Engineer: What surface of the target does the binder cover?

Analyst: A mostly helical face of a bacterial HPr family phosphocarrier protein, with adjoining loops and a little strand. The binder is a three-helix minibinder of 65 residues. Every structure and outcome here is a computed prediction, unverified by measurement.

Engineer: The target sequence is MSELRAEVEVINKLGLHARAAGLLVKRAQEFKDAELHLSKDGYEVNGKSIMGVLTLAAAKGEKVLIRTSGNQAKELLDAMCKLFAAKFNEPE

The starting binder, our current lead, is DEEVKEYVKEIKKHVKAMLSGKLSPEEVLKILKNIKKEFMEIKEKDIELKKKVKKKADKELLKLV

A model of the two together, with the target as the first chain:
């Protein structure tokens, strides 16, 4: 199974805080046939773990590397990139 | 395990503060860094404790958010 990658920037004001992290994890868990990892500054977390995502401590302006694998890797990567671009549905 | 429950209680307190909608970006980032620091300190002491804390926190935090 090949791994897919994309780099995204955190553009919402509050970054990967509690609400944004929850939205990310809940969306990621919809893709049962894929794995998700997020990394920043050489620190990698499981994207389906809210504890993991919170410990990434990603703030506005920081770059995050998204890695997906499995049968739904493409769909999950696309969904994650869309969430970052949409500011996790936050007005700012 | 009482120690696991204590760690998760503190993490939940931090998450509830972030969900309040009353914190600035700087305050939110400070809380996130504190969560990371507290969790990484568990790793130094006991890898099994860290696993239990993460597993319980993942379950309970998703109910909050």

Is p.Lys36His/p.Val65Ser worth making in the binder? Lys36 rests on the target's Tyr43 and Thr55. The terminal Val65 sits against target Ala18, Gly22 and Ile50, its backbone hydrogen-bonded to Lys26.

Analyst: Probably not; binding is predicted to fall sharply, and no reliable bound arrangement emerges. Serine may be too small and polar for valine's niche, though the histidine could also contribute.

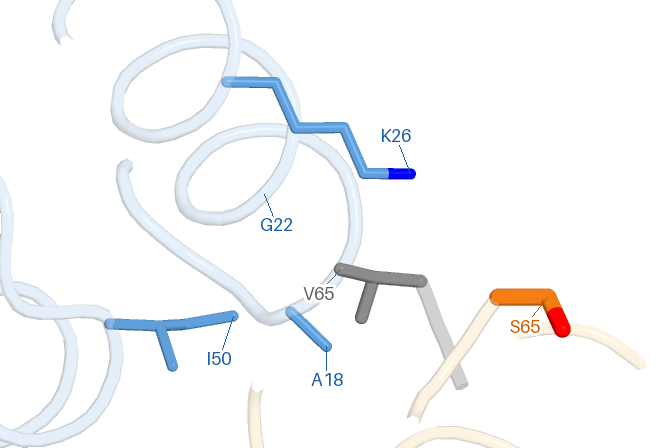
Binder p.Val65Ser overlaid on the lead's pose near target Ala18, Gly22, Lys26 and Ile50, with the old side chain gray, the new orange and target residues blue. These views use one predicted model apiece and draw its polar contacts as dashes; the description keeps to bonds found in a majority of the models.

Engineer: How would p.Val28Glu/p.Leu32Ile/p.Leu62Gln change the interaction? In helix 2, Val28 touches the target's His17, and Leu32 its His17, Leu54 and Ala57. In helix 3, Leu62 meets its Val25, Lys26 and Ile50.

Analyst: It is predicted to weaken it greatly. Glu28 hydrogen-bonds to target His17 and Gln62 to Gln29, but Ile32 loses target Leu54, and Gln62 loses Val25 and Lys26. The new bonds apparently cannot repay the lost packing.

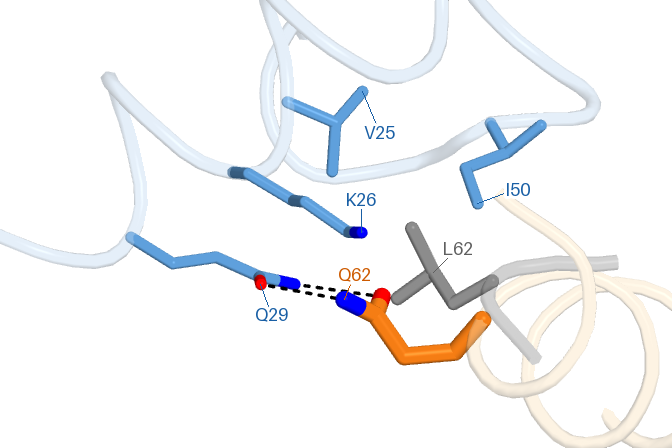
Binder p.Leu62Gln with target Val25, Lys26, Gln29 and Ile50.

Engineer: Does p.Val15Ile/p.Leu29Phe make the association less stable? Val15, in helix 1, grazes the target's Ala18 and Leu54; Leu29, in helix 2, leans on its Ala59.

Analyst: Yes, less stable in the prediction. Ile15 settles against target Ala18 and Phe29 keeps Ala59, so the contacts don't explain the decline.

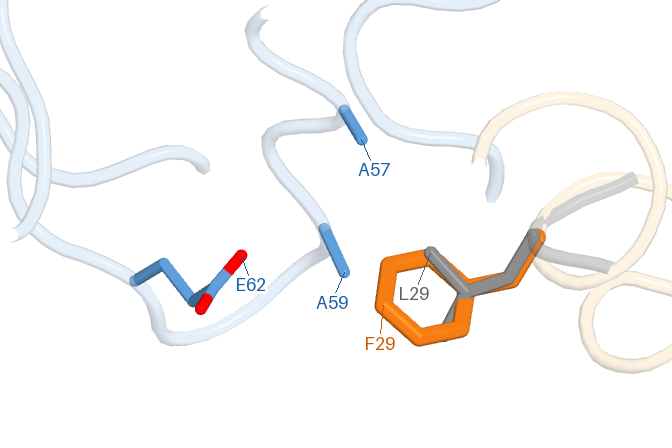
Binder p.Leu29Phe with target Ala57, Ala59 and Glu62.

Engineer: Does p.Met18Ser/p.Pro25Glu/p.Lys36Tyr lose or gain affinity? Met18, in helix 1, covers the target's His17 and Ala18; Pro25, in helix 2, its Lys13 and Leu14; Lys36 its Tyr43 and Thr55.

Analyst: It loses much of its predicted affinity. Glu25 keeps both partners, but Ser18 only brushes target Ala18, and Tyr36 retains just Thr55. The binder's Leu32 and Leu62 also shed contacts, suggesting the fit loosens widely.

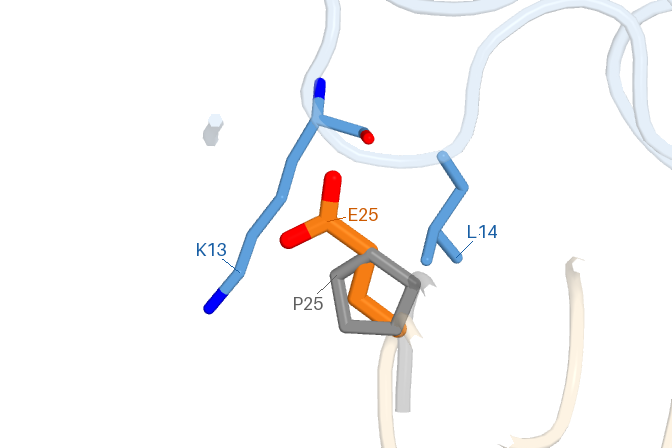
Binder p.Pro25Glu with target Lys13 and Leu14.

Engineer: Does p.Leu19Ile/p.Leu32Phe improve or spoil binding? Leu19, in helix 1, lies against the target's Ala18 and Arg19, and Leu32 against its His17, Leu54 and Ala57.

Analyst: It is expected to spoil it badly. Ile19 loses target Arg19, while Phe32 trades Leu54 for Leu16. The binder's Val28, Leu29 and Lys36 each lose a partner, so the ring may be nudging helix 2 out of place.

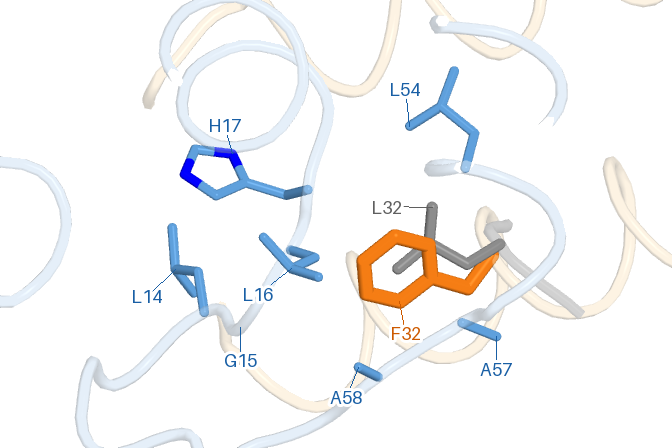
Binder p.Leu32Phe with target Leu16, His17, Leu54 and Ala57.

Engineer: Does p.Ile35Val/p.Phe39Gly/p.Asp58Val weaken or strengthen the grip? In helix 2, Ile35 skims the target's Met51 and Thr55, and Phe39 presses on both. Asp58, in helix 3, hydrogen-bonds to target Ser49 and the backbone of Ile50 and Met51.

Analyst: The modelled grip weakens severely, with no dependable pose. Glycine removes the aromatic cover and can destabilize a helix, while valine's side chain cannot make aspartate's hydrogen bonds. Either loss could matter.

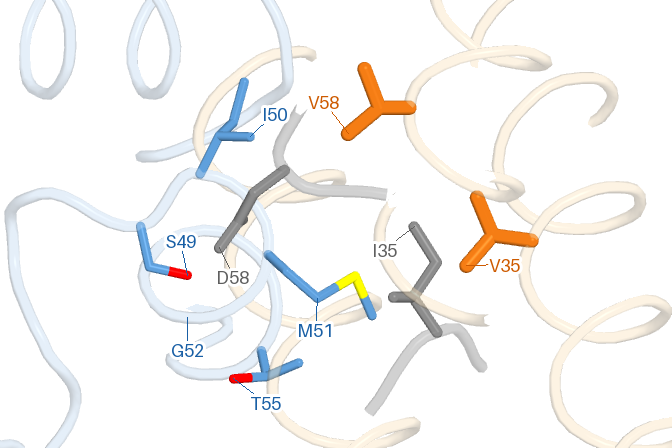
Binder p.Asp58Val and p.Ile35Val overlaid on the lead's pose near target Ser49, Ile50, Met51 and Thr55.

Engineer: Is p.Met18Glu/p.Leu32Gln/p.Lys45Arg worth it? Met18 and Leu32 both touch the target's His17 and nearby nonpolar residues; Lys45, in helix 2, has no lasting target contact.

Analyst: Probably not; weaker binding is predicted. Glu18 hydrogen-bonds to target His17 and the Ala18 backbone, Gln32 to the Leu16 backbone, and Arg45 stays clear. But Gln32 gives up target Leu54 and Ala57, and the new bonds may not offset that and the cost of shedding water.

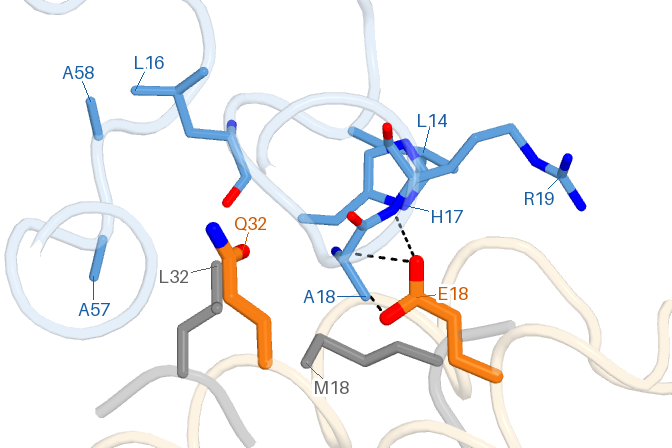
Binder p.Leu32Gln and p.Met18Glu with target Leu16, His17, Ala18 and Ala57.

Engineer: How would p.Lys36Arg/p.Glu48Thr change the interaction? Lys36 lies on the target's Tyr43 and Thr55; Glu48, in helix 3, makes no steady contact.

Analyst: It should strengthen it, by the prediction, and this variant becomes the current lead. Arg36 keeps both partners, despite nearing the target's likewise positive Lys40, and Thr48 remains off the interface. Arginine's flat tip may suit the tyrosine ring, but the contacts show no clear cause, and neither mutation is isolated.

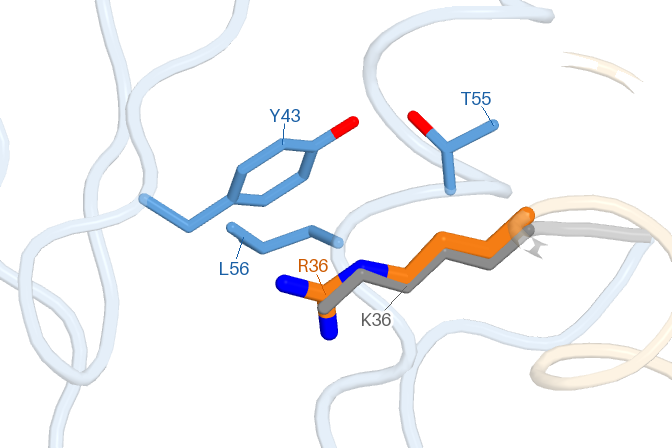
Binder p.Lys36Arg with target Tyr43, Thr55 and Leu56.

Engineer: Does p.Glu2Lys/p.Lys30Gln/p.Leu32Asn make the association less stable? Glu2, in helix 1, and Lys30, in helix 2, have no regular partners; Leu32 meets the target's His17, Leu54 and Ala57.

Analyst: Yes, stability is predicted to drop. Asn32 loses target His17 but hydrogen-bonds to the Leu16 backbone, and binder Arg36 bonds to the backbone of target Thr55 and Leu56. Binder Phe39 slips off Thr55, while Lys2 and Gln30 stay clear. These mixed changes single out no cause.

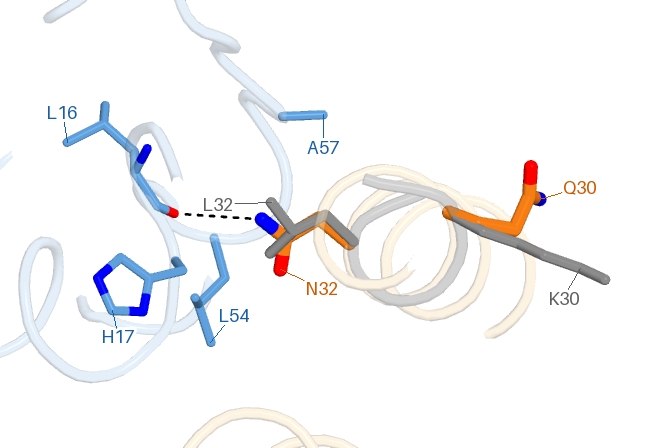
Binder p.Leu32Asn and p.Lys30Gln with target Leu16, His17, Leu54 and Ala57.

Engineer: Does p.Pro25Met/p.Phe39Tyr/p.Met40Glu lose or gain affinity? Pro25 touches the target's Lys13 and Leu14, Phe39 its Met51 and Thr55, and Met40, in helix 2, its Tyr43.

Analyst: It loses predicted affinity. Tyr39 keeps its partners and Glu40 hydrogen-bonds to target Tyr43, but Met25 loses Leu14, and binder Leu61 parts from target Met51. Thinner nonpolar packing is a plausible reason.

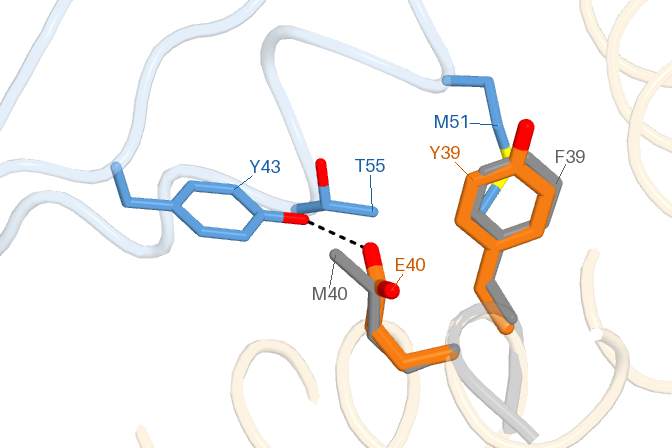
Binder p.Phe39Tyr and p.Met40Glu with target Tyr43, Met51 and Thr55.

Engineer: Does p.Ile35Gln/p.Arg36Leu/p.Val65Gln improve or spoil binding? Ile35 lightly touches the target's Met51 and Thr55, Arg36 rests on its Tyr43 and Thr55, and Val65 on its Ala18, Gly22 and Ile50.

Analyst: It is predicted to spoil it heavily, leaving no trustworthy pose. Polar glutamines replacing nonpolar side chains could be responsible, as could losing arginine's reach.

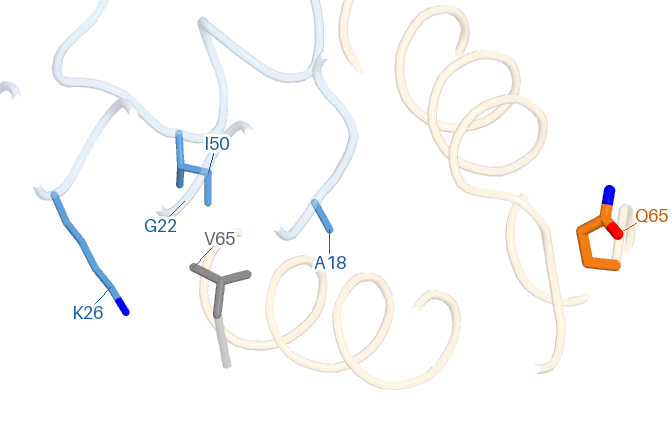
Binder p.Val65Gln overlaid on the lead's pose near target Ala18, Gly22, Lys26 and Ile50.

Engineer: Does p.Lys54Tyr/p.Leu61Val weaken or strengthen the grip? In helix 3, Lys54 hydrogen-bonds to the target's Ser49, and Leu61 nestles against its Ile50 and Met51.

Analyst: The computed grip weakens. Tyr54 keeps the bond, adds another to the target's Gly52 backbone and leans on Ser49 and Met51, while Val61 keeps both partners. The contacts don't account for the loss.

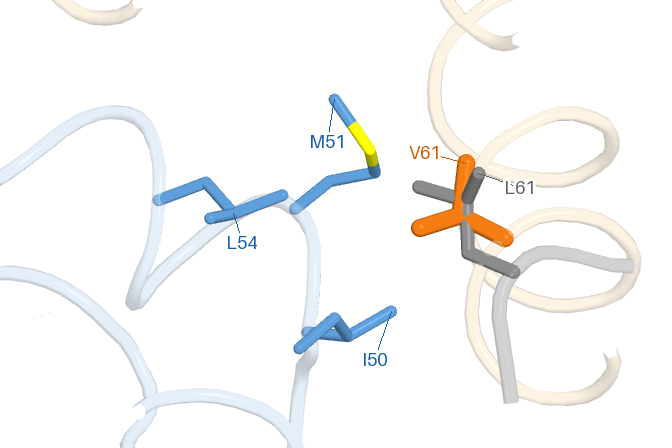
Binder p.Leu61Val with target Ile50, Met51 and Leu54.

Engineer: Is p.Leu32Asn/p.Glu38Ile/p.Leu61Val worth it? Leu32 touches the target's His17, Leu54 and Ala57, and Leu61 its Ile50 and Met51. Glu38, in helix 2, has no steady partner.

Analyst: Probably, yes. A gain in binding is predicted, making this the current lead. Asn32 now hydrogen-bonds to the backbone of both target Leu16 and Leu54 and still touches Ala57. Val61 keeps its partners, and Ile38 has none. Binder Met18 gains target Leu54, and Arg36 bonds to the Thr55 backbone. Asparagine's short amide may bridge the two stretches of backbone, but Asn32 and Val61 each appeared in a weaker variant, so the credit goes to the combination.

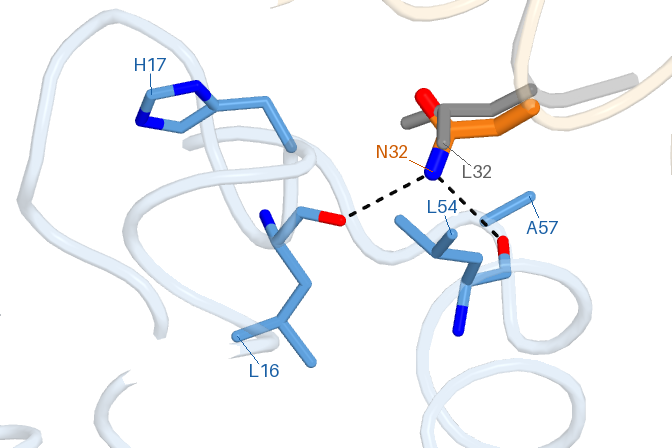
Binder p.Leu32Asn with target Leu16, His17, Leu54 and Ala57.

Engineer: How would p.Leu29Met/p.Ile35Val change the interaction? Leu29 now covers the target's Ala57 and Ala59; Ile35 just brushes its Leu54 and Thr55.

Analyst: It is expected to weaken it greatly. Met29 keeps only target Ala59, and Val35 grazes Met51. The binder's Met18, Asn32 and Phe39 lose target Leu54, Ala57 and Met51, respectively. The original pair may help seat helix 2.

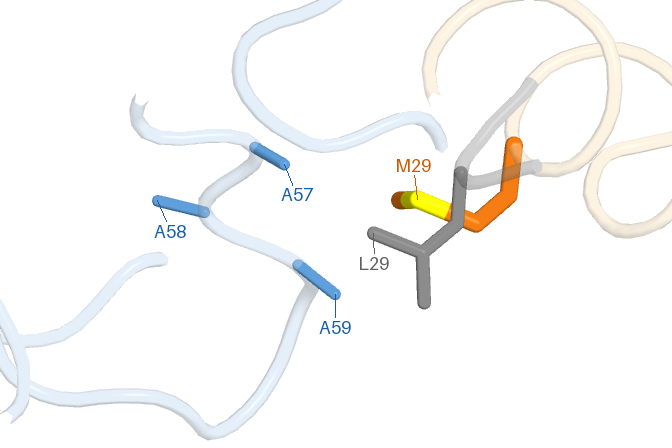
Binder p.Leu29Met with target Ala57, Ala58 and Ala59.

Engineer: Does p.Phe39Tyr/p.Val65Lys make the association less stable? Phe39 covers the target's Met51 and Thr55. Val65 sits against its Ala18, Gly22 and Ile50, with a backbone bond to Lys26.

Analyst: Yes, much less stable in the prediction. Tyr39 keeps its partners, but Lys65 leaves the niche and only skims the target's positive Arg19 and Lys26. Binder Asn32 also loses its bond to target Leu54. Every replacement of Val65 accompanies a large decline, suggesting the site prefers a compact nonpolar group, though none comes alone.

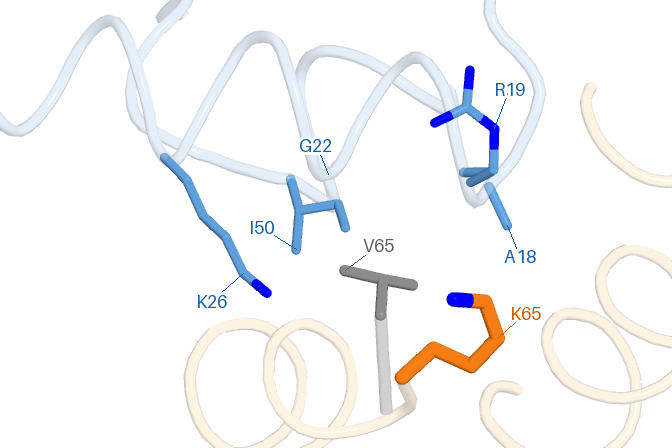
Binder p.Val65Lys with target Ala18, Arg19, Gly22, Lys26 and Ile50.

Engineer: Does p.Arg36Trp/p.Lys54Asn lose or gain affinity? Arg36 lies on the target's Tyr43 and Thr55, near Lys40, and bonds to the Thr55 and Leu56 backbone. Lys54 now only grazes target Ser49, Met51 and Gly52.

Analyst: Neither; predicted affinity is about the same, so the current lead stays. Trp36 keeps the packing but drops both the backbone bonds and the like-charge pairing, while Asn54 hydrogen-bonds to target Ser49. These effects may cancel.

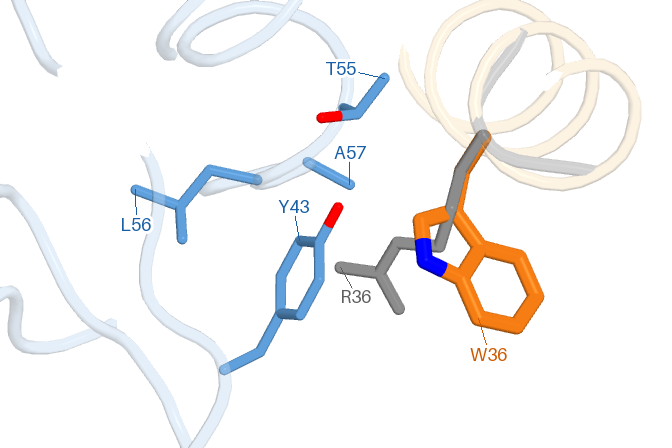
Binder p.Arg36Trp with target Tyr43, Thr55, Leu56 and Ala57.

Engineer: Which design is best overall?

Analyst: The one carrying p.Leu32Asn/p.Lys36Arg/p.Glu38Ile/p.Glu48Thr/p.Leu61Val. It is predicted to bind far better than the start, with a confidently modelled interface. Its sequence is DEEVKEYVKEIKKHVKAMLSGKLSPEEVLKINKNIRKIFMEIKEKDITLKKKVKKKADKEVLKLV

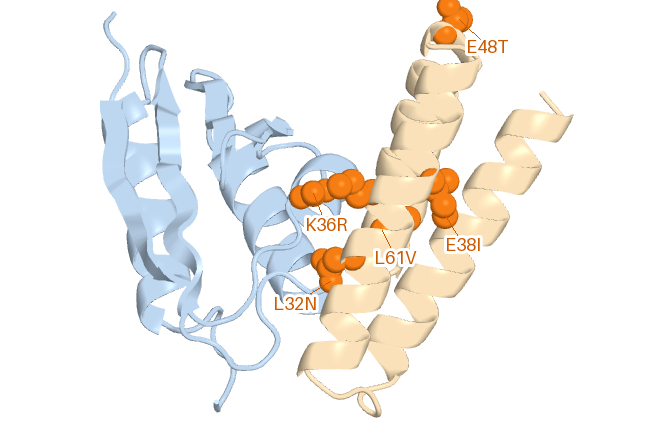
The final complex, with the target pale blue, the binder pale orange and side chains differing from the start as orange spheres.

Engineer: What does this target want from a binder?

Analyst: The predictions favor nonpolar cover with well-placed hydrogen bonds. The binder's Ile11, Phe39, Ala57 and Val61 surround target Met51, while Val61, Leu62 and a compact Val65 enclose target Ile50. Binder Met18, Leu19, Pro25 and Val28 cover the target from Lys13 to Ala18, and Leu29 caps its Ala57 and Ala59.

Among the binder's polar residues, Asp58 bonds to target Ser49 and the adjoining backbone, and Asn32, in the right company, links the backbone of target Leu16 and Leu54. Binder position 36 suits a large side chain spanning target Tyr43 and Thr55: arginine, or possibly tryptophan.

The predictions disfavor variants with polar residues at binder positions 18, 62 or 65, aromatic rings at 29 or 32, or Ile35, Phe39 or Asp58 replaced. Extra hydrogen bonds alone promise no gain, and since mutations always come in groups, each preference remains an inference.